# Fitting a nanobody to a Helitron helicase-like domain

How do you bind a surface where greasy and charged side chains sit side by side? Our site, on a Helitron helicase-like domain-containing protein, mixes tyrosines, valines and a leucine with histidines, arginines and an aspartate. A binder has to cover the nonpolar parts without leaving the polar groups stripped of water and short of partners.

Here is the target: MPKIAISRRPTHHINRRVSQSIFRAVDYAVFIGRALNLYVVLNLIDRDSASAATVFAKIRQKYRTWLRYRLKKEGRQLEAPTYIYALEAPDGHHHVNWAVHVPEGLEEEFRQRLPRWLKRAQGECRPHDVHVDPIRQSHVKRLAKYIVKGTDPTFIDHFFLGDFAAPQGLVHGKRAGVSPSLGHAARRAVGFRPRRGSTWRQAA

And here is our starting nanobody: QLQLVESGGGLVQAGGSMRLSCAASGTIFNYIVGWHRQAPGKQRELVAKIGSTRTAYDDSVKGRFTISRDNTKNTVYLQMNSLKVEDTAVYYCAARLFFSDEFSYWGQGTQVTVSS

Co-folded model of the target and the binder:
Amino acid sequence: MPKIAISRRPTHHINRRVSQSIFRAVDYAVFIGRALNLYVVLNLIDRDSASAATVFAKIRQKYRTWLRYRLKKEGRQLEAPTYIYALEAPDGHHHVNWAVHVPEGLEEEFRQRLPRWLKRAQGECRPHDVHVDPIRQSHVKRLAKYIVKGTDPTFIDHFFLGDFAAPQGLVHGKRAGVSPSLGHAARRAVGFRPRRGSTWRQAA
Amino acid sequence: QLQLVESGGGLVQAGGSMRLSCAASGTIFNYIVGWHRQAPGKQRELVAKIGSTRTAYDDSVKGRFTISRDNTKNTVYLQMNSLKVEDTAVYYCAARLFFSDEFSYWGQGTQVTVSS
């Protein structure tokens, strides 16, 4: 039985390609009308039997299943899950920063479900394990920089990370990513091109 | 939905010290937390703020006030030394996400009165 999101090789930072994908994904989410509207922080328990990345993968699966169910029940057009994320473990404190599009009208139910999903995925939901904040669209470019603050230090200047950049600890498994709906393949399929000067130059 | 509760205010003589506490209902490591104050008839002003590693202070309190955080207790402190009568104010704890440009979560405030 494979463990979800398990990697034999831990990482200390987000590689350049993943960080670039995250910046592209933020712009593309706006382009397709599914702007990332909720910022979620989950405190995660990392165990030998189930890494923090594995726990978060279970949360993403719960979100996918719930989203499909709710949109069908309301007779609404189905939407693929739409999000970006980065796992971090500064000083061994595992958490995920998750920016997600939650369709209009479903935000309160999403907030209520997160603690239950977390408890089911890791056995408990401790006090303070779940935070959810709305994302102002004027802040979304700065949010992208914050999500990728653990980027490989040799690319700090490339992405204009400045004071955001900081080491974010050791993570087992995939430490950052975008939903397939925001990925390179999805963007290429519709001919979406990044603007000249790139998203990360214009975050301020 | 972060909630902030201040404590530690009261009456103190000029030259004295006082420590304010701001207890958060949740994890604060992704927030910049600031202490603000409002004296009678004046606008609310930022006194000190703390992010993950950086602090900043209003010039009127530099060297006298120290802001600190304890992420395990989700609490931010303001140590106020060498208090002056002009430090008299209601002190508010506030938080903003690191990538936001304004404080969105506010406590109820705690009165600090410095007597001569």
């Amino acid at each position: 039985m494979p463990k979800i999101a398990i990697s034999r090789r831990p990482t200390h930072h987000i590689n350049r390609r993943v960080s670039q994908s995250i910046f592209r994904a933020v712009d593309y989410a706006v382009f397709i009308g599914r702007a990332l509207n909720l910022y979620v922080v989950l405190n995660l328990i990392d165990r030998d039997s189930a890494s923090a990345a594995t726990v978060f993968a279970k949360i993403r699966q719960k979100y996918r299943t719930w989203l499909r169910y709710r949109l069908k029940k309301e007779g609404r057009q189905l939407e693929a899950p739409t999000y970006i994320y980065a796992l971090e473990a500064p000083d061994g404190h595992h958490h995920v920063n998750w920016a997600v599009h939650v369709p209009e009208g479903l935000e309160e139910e999403f907030r209520q479900r997160l603690p239950r999903w977390l408890k089911r995925a890791q056995g408990e939901c401790r006090p303070h394990d779940v935070h959810v904040d709305p994302i102002r669209q004027s802040h979304v470019k700065r949010l992208a920089k914050y999500i990728v603050k653990g980027t490989d230090p040799t690319f700090i200047d490339h992405f204009f990370l400045g004071d955001f950049a900081a080491p974010q600890g050791l993570v087992h498994g995939k430490r950052a990513g975008v939903s397939p709906s925001l990925g390179h393949a999805a963007r290429r399929a519709v001919g979406f091109r990044p603007r000249r000067g790139s998203t990360w130059r214009q975050a301020a | 939905q972060l909630q902030l509760v201040e404590s530690g205010g009261g009456l103190v003589q000029a030259g004295g010290s006082m420590r304010l506490s701001c207890a958060a209902s949740g994890t604060i490591f992704n927030y910049i937390v600031g202490w603000h104050r409002q004296a009678p008839g004046k606008q609310r002003e930022l006194v000190a703020k703390i992010g993950s590693t950086r602090t900043a202070y209003d010039d009127s309190v530099k060297g006298r006030f120290t802001i600190s955080r304890d992420n395990t207790k989700n609490t931010v402190y303001l140590q106020m030394n060498s208090l002056k009568v002009e430090d008299t104010a209601v002190y508010y704890c506030a938080a903003r996400l690191f990538f936001s440009d304004e404080f969105s979560y506010w406590g109820q405030g705690t009165q600090v009165t410095v007597s001569s």

Residues are numbered sequentially along each chain, with no antibody numbering scheme. Every structure and outcome here is a computed prediction, untested by experiment. We compare each variant with the reference, the best design so far, and all mutations are in the binder.

## F29N and F98L

If you make F29N and F98L, predicted binding goes down. In the reference, F29 in CDR1 rests against target V41 and H95, while F98 in CDR3 lies against target Y146 and makes a backbone hydrogen bond to target R142. The variant cannot be placed reliably. Lost aromatic surface is a plausible cause, at either position.

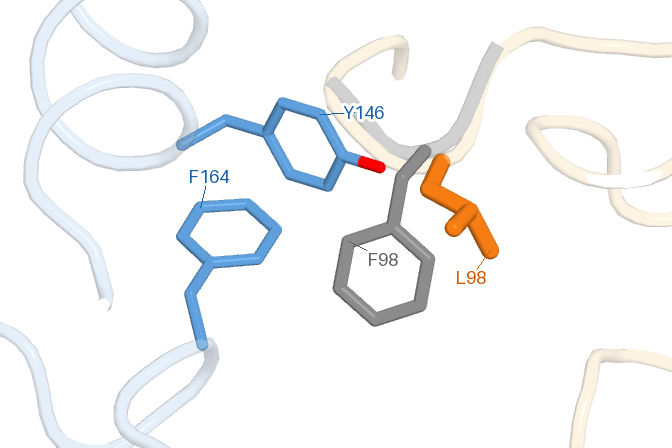
F98L near target Y146 and F164, with the old side chain in gray, the new one in orange and target residues in blue. Dashes in these pictures mark polar contacts in a single prediction; the text follows the consensus of the predictions, so the two can differ.

## N30R and R54Y

With N30R and R54Y, the binder is predicted to grip about the same, so we keep the reference. Position 30 in CDR1 trades a hydrogen bond to target Y39 for packing against target V41 and H131. Position 54 in CDR2 loses its salt bridge to target D163. Perhaps gain and loss cancel.

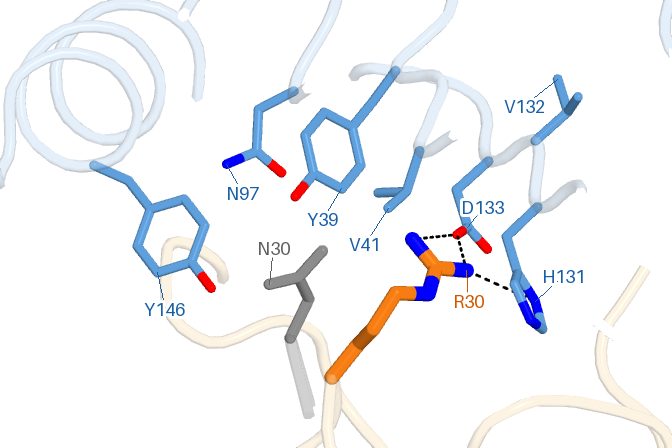
N30R among target Y39, V41 and H131.

## Y31I and L97T

Modelled binding under Y31I and L97T is severely impaired. Y31 in CDR1 normally hydrogen-bonds to target D133, and L97 in CDR3 covers target Y39 and D133. No dependable pose emerges, but disturbing two neighbors of the same aspartate may be too much.

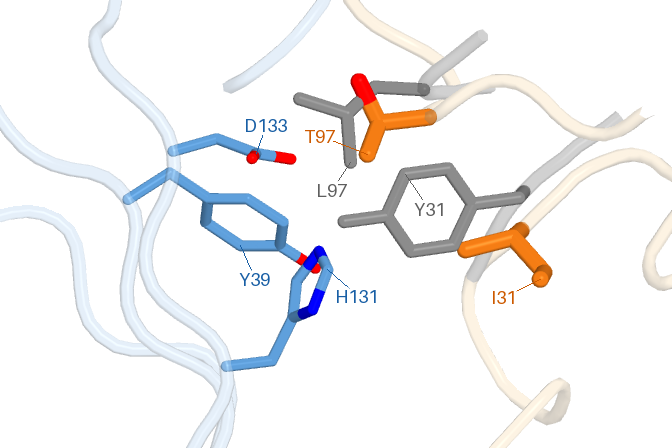
L97T and Y31I beside target Y39, H131 and D133.

## R54L and D101E

In simulations of the complex, the R54L and D101E variant is predicted to bind less favorably than the reference. The salt bridge to target D163 goes again. In CDR3, D101 sits against target H139 and hydrogen-bonds to it, whereas the longer glutamate only grazes target H139 and R142. Since losing that bridge was tolerated earlier, suspicion falls on D101E, though N30R may have masked the bridge's value.

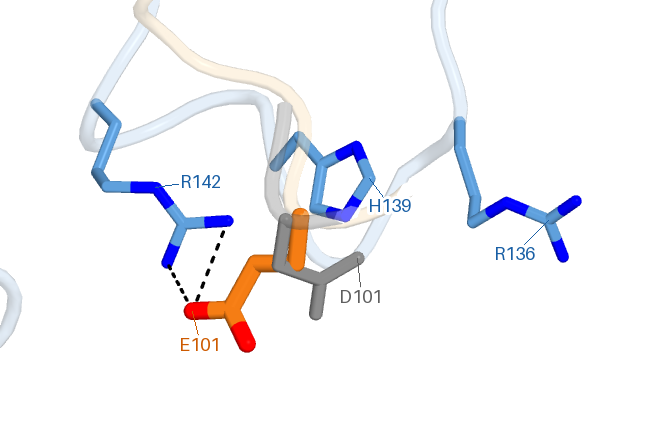
D101E near target R136, H139 and R142.

## F29N and L97Y

Make F29N and L97Y, and computed binding drops, leaving no trustworthy pose. Asparagine may be a poor substitute for the ring on target V41 and H95, and tyrosine may crowd the leucine's place on target Y39 and D133.

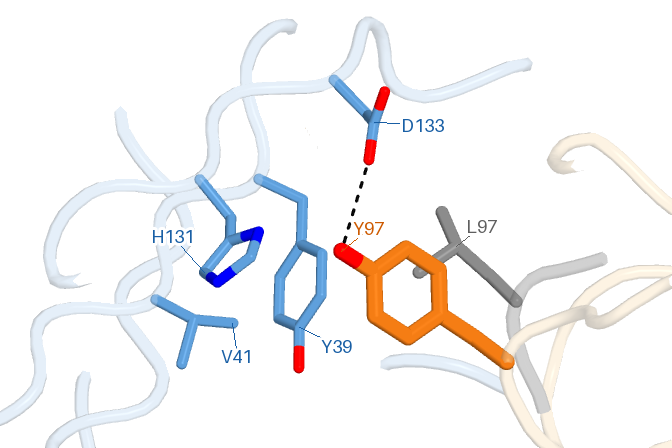
L97Y with target Y39, V41, H131 and D133.

## F29Y and L97V

With F29Y and L97V, the predicted grip is worse. The ring at 29 moves from target V41 and H95 to target P90 and H93. The shorter valine still reaches target Y39 but no longer D133. So even conservative mutations can redistribute contacts.

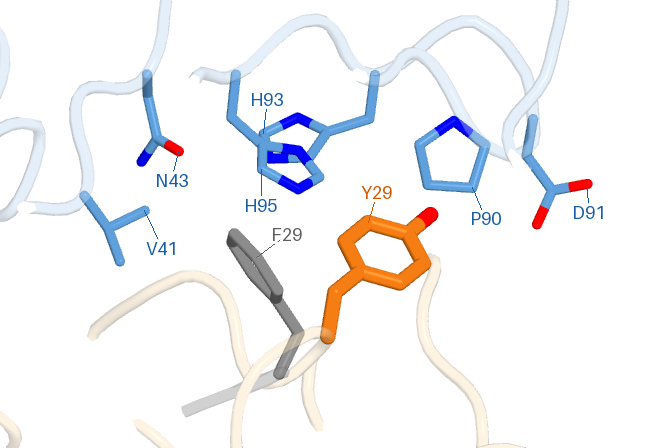
F29Y among target V41, P90, H93 and H95.

## N30I

Predicted binding under N30I is improved. The asparagine's hydrogen bond to target Y39 gives way to isoleucine packing against target V41 and H131. A hydrogen bond that competes with water often earns little, so burying a compact nonpolar group on these strands is probably the better bargain. This becomes our reference.

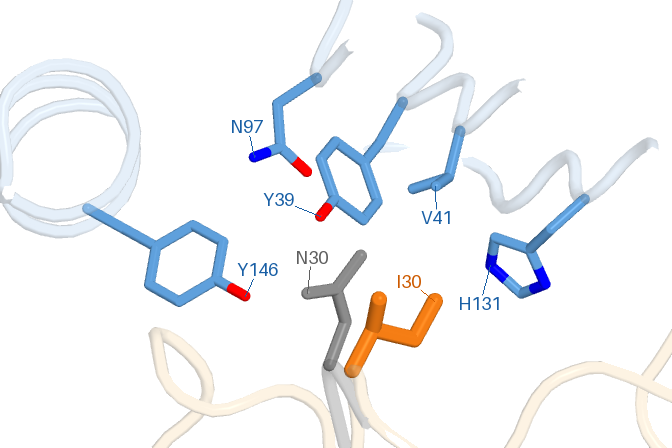
N30I beside target Y39, V41 and H131.

## T27N and V33M

In the modelled complex, the T27N and V33M variant binds more favorably than the reference, and we carry both CDR1 mutations forward. T27 hydrogen-bonds to the backbone of target H128; asparagine keeps that bond and also nestles against the histidine. Binder F29 picks up contact with target V41. Position 33 has no persistent target contact before or after, though it could act indirectly, so we cannot divide the credit.

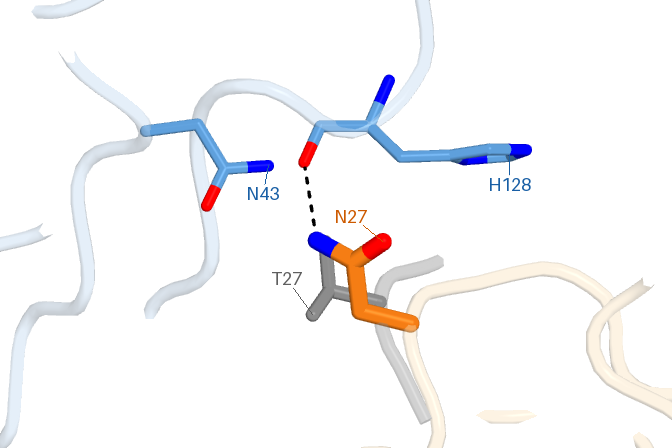
T27N near target N43 and H128.

## R96W and S100Y

If you make R96W and S100Y in CDR3, expected binding goes down. Tryptophan removes a positive charge from beside target R142. Tyrosine, replacing a serine that hardly reaches the target, hydrogen-bonds to the backbone of target P134 and R136 and leans on R136 and H139. That all sounds attractive, but binder F98 loses its backbone hydrogen bond to target R142, which may outweigh it.

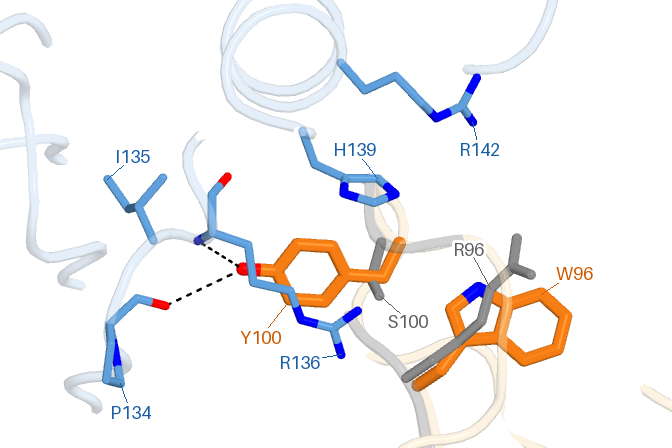
S100Y and R96W with target P134, R136, H139 and R142.

## N27T and L97T

With N27T and L97T, the binder is predicted to hold on less well. Position 27 gives up its hydrogen bond and packing at target H128. Threonine at 97 leaves target Y39 and only brushes D133, and binder F29 slips off target V41 and H93. Both loops appear to loosen.

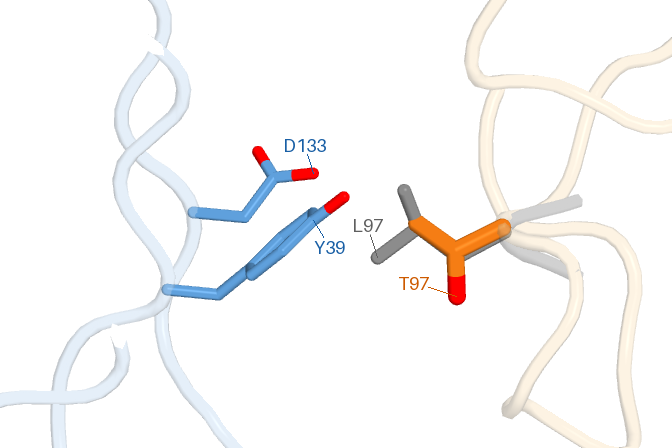
L97T beside target Y39 and D133.

## Y31F and S100E

Computed binding under Y31F and S100E is improved, and both join the reference. Phenylalanine stays against target H131 but forfeits the hydrogen bond to target D133, and binder F29 loses contact with target V41. Glutamate settles against target H139, which serine only skimmed. Its negative charge may suit the nearby arginines, although either mutation could supply the gain.

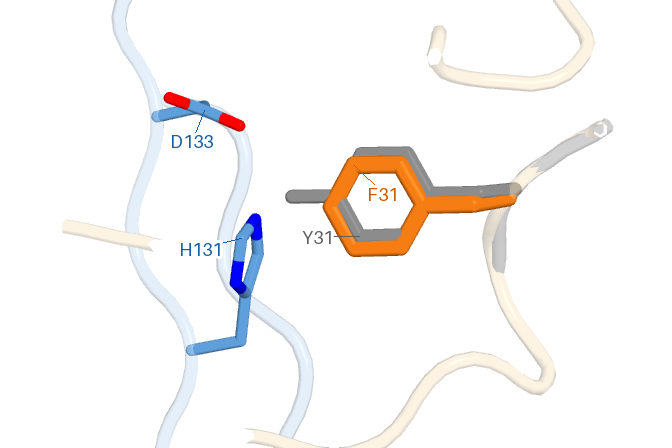
Y31F beside target H131 and D133.

## G26V and D101I

In simulations, the G26V and D101I variant is predicted to bind less favorably than the reference. Position 26 in CDR1 stays at the fringe, near target H128. Isoleucine at 101 lies against target H139 and R142, but lacks the aspartate's charge and its hydrogen bond to H139. The cost could lie there, or in losing glycine's backbone freedom.

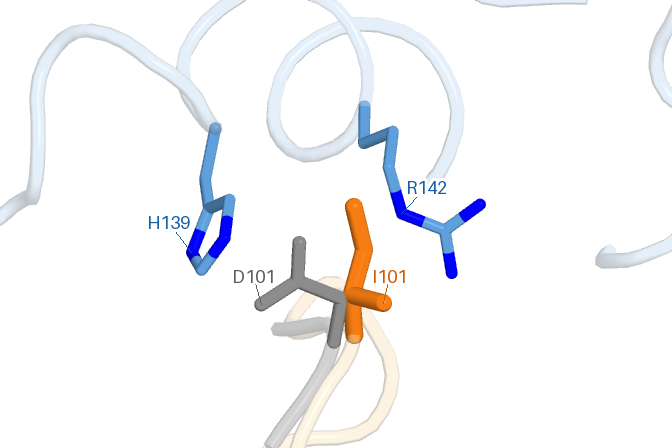
D101I near target H139 and R142.

## R96K and E100K

Make R96K and E100K, and predicted binding falls sharply. Position 96 no longer sits close to target R142, and K100 keeps contact with target H139 while forming a salt bridge to target D133. Binder N27 does lose its hydrogen bond to target H128, but the contacts hardly explain so large a drop. Reversing a charge near the target's arginines is a reasonable suspect.

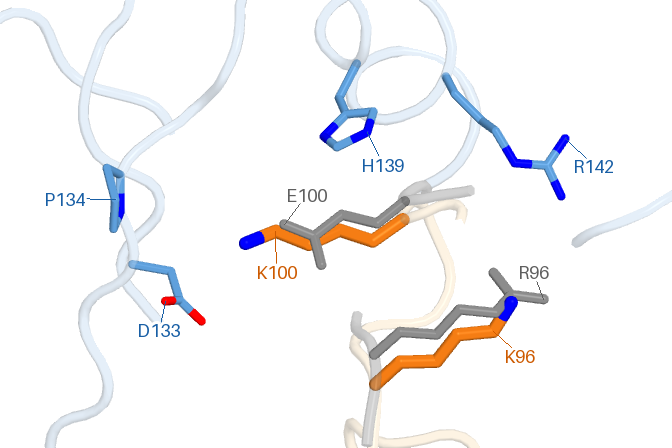
E100K and R96K with target D133, H139 and R142.

## F29R and F99I

With F29R and F99I, the modelled grip is far worse, and the binder's placement becomes uncertain. In the reference, F29 meets target H93 and H95. F99 in CDR3 nests among target Y39, R142, L143 and Y146, with a backbone hydrogen bond to R142. Losing either ring could be responsible.

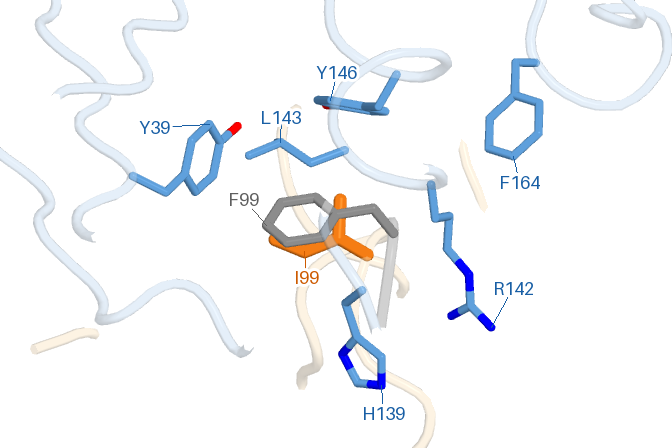
F99I among target Y39, R142, L143 and Y146.

## N27T

Predicted binding under N27T alone is preserved, and the reference keeps its asparagine. Threonine loses the hydrogen bond and packing at target H128, so those seem dispensable here. In hindsight, that points to L97T in the N27T and L97T pair, and leaves open a contribution from V33M to the earlier gain.

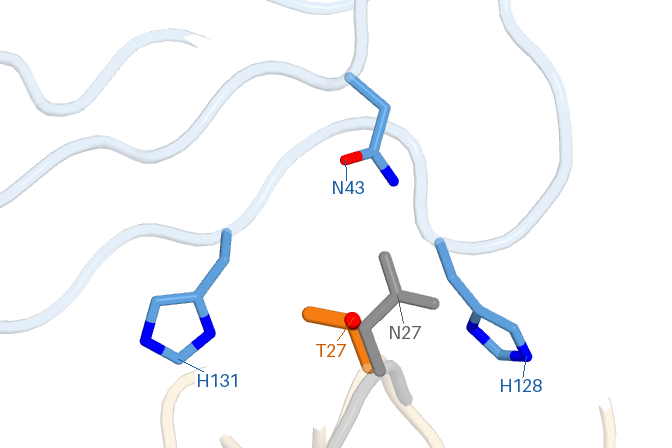
N27T near target N43, H128 and H131.

## F99Q

In the computed complex, the F99Q variant is expected to bind far less favorably than the reference, and it finds no convincing pose. This time the position is isolated. A flexible, polar glutamine presumably cannot replace a broad ring among target Y39, R142, L143 and Y146.

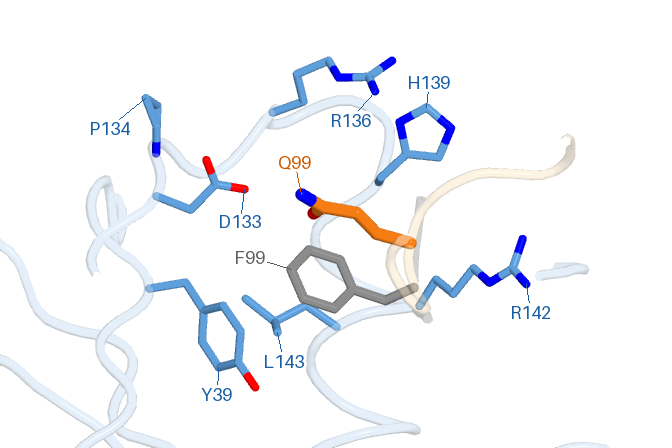
F99Q with target Y39, H139, R142 and L143.

## I30N and E100S

If you make the reversions I30N and E100S, predicted binding goes down. N30 keeps target V41, leaves H131, and hydrogen-bonds to target H95, N97 and Y146. S100 exchanges target H139 for a hydrogen bond to D133. But the pose shifts, and binder F99 loses both its packing against target Y39 and its backbone bond to R142. The extra hydrogen bonds apparently do not compensate.

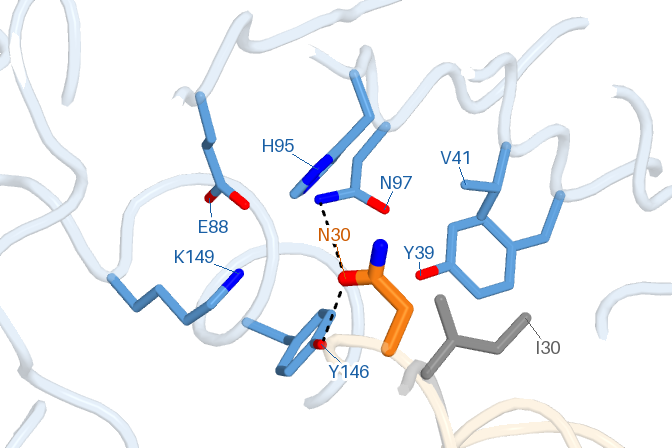
I30N among target V41, H95, N97 and Y146.

## N27T and F99P

With N27T and F99P, the binder is expected to grip far worse, and there is no reliable pose to inspect. Giving up N27's contacts with target H128 was tolerated before, so proline is the likely cause. It removes the aromatic ring and constrains a backbone that hydrogen-bonds to target R142.

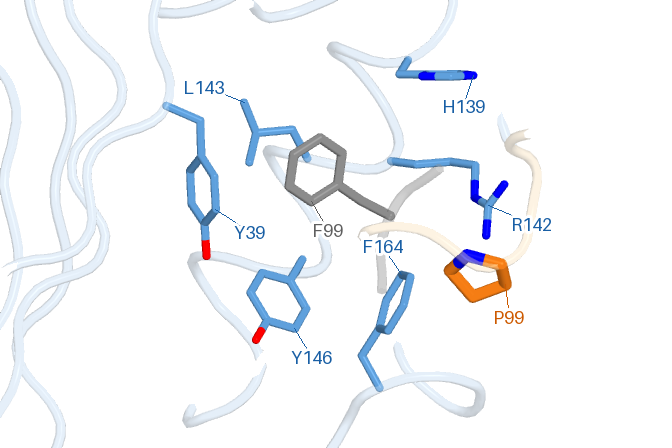
F99P, with the variant laid onto the reference pose, near target Y39, R142, L143 and Y146.

## The resulting design

The best design overall carries T27N, N30I, Y31F, V33M and S100E. It is predicted to bind far better than the start, with a confidently modelled interface.

Here is its sequence: QLQLVESGGGLVQAGGSMRLSCAASGNIFIFIMGWHRQAPGKQRELVAKIGSTRTAYDDSVKGRFTISRDNTKNTVYLQMNSLKVEDTAVYYCAARLFFEDEFSYWGQGTQVTVSS

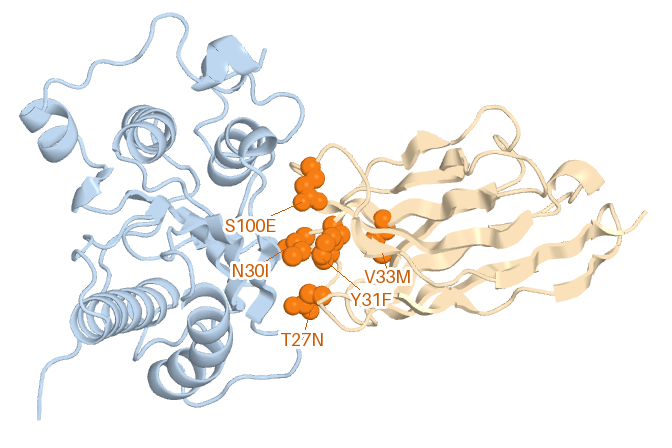
The whole final complex, with the target in pale blue, the binder in pale orange and the side chains that differ from the start as orange spheres.

## What this target wants

So what do the predictions favor? Most clearly, phenylalanine at binder position 99, set between target Y39 and the helix bearing R142, L143 and Y146. Every variant that replaces it fares far worse. They also favor keeping binder L97, F98 and F29, although those were only changed in pairs.

In CDR1, they favor a compact hydrophobic side chain at 30, with isoleucine against target V41 and H131. The ring at binder position 31 can do without its hydroxyl, and position 27 accepts asparagine or threonine. Toward target R136 and H139, the favored design presents an acidic run of E100, D101 and E102, while its Y105 hydrogen-bonds to target D133.

On the evidence of paired mutations, the predictions argue against lysine at binder position 100, a longer or nonpolar residue at 101, and a smaller or bulkier one at 97. They also disfavor new hydrogen bonds that come at the expense of the contacts binder F98 and F99 make with the target's helix.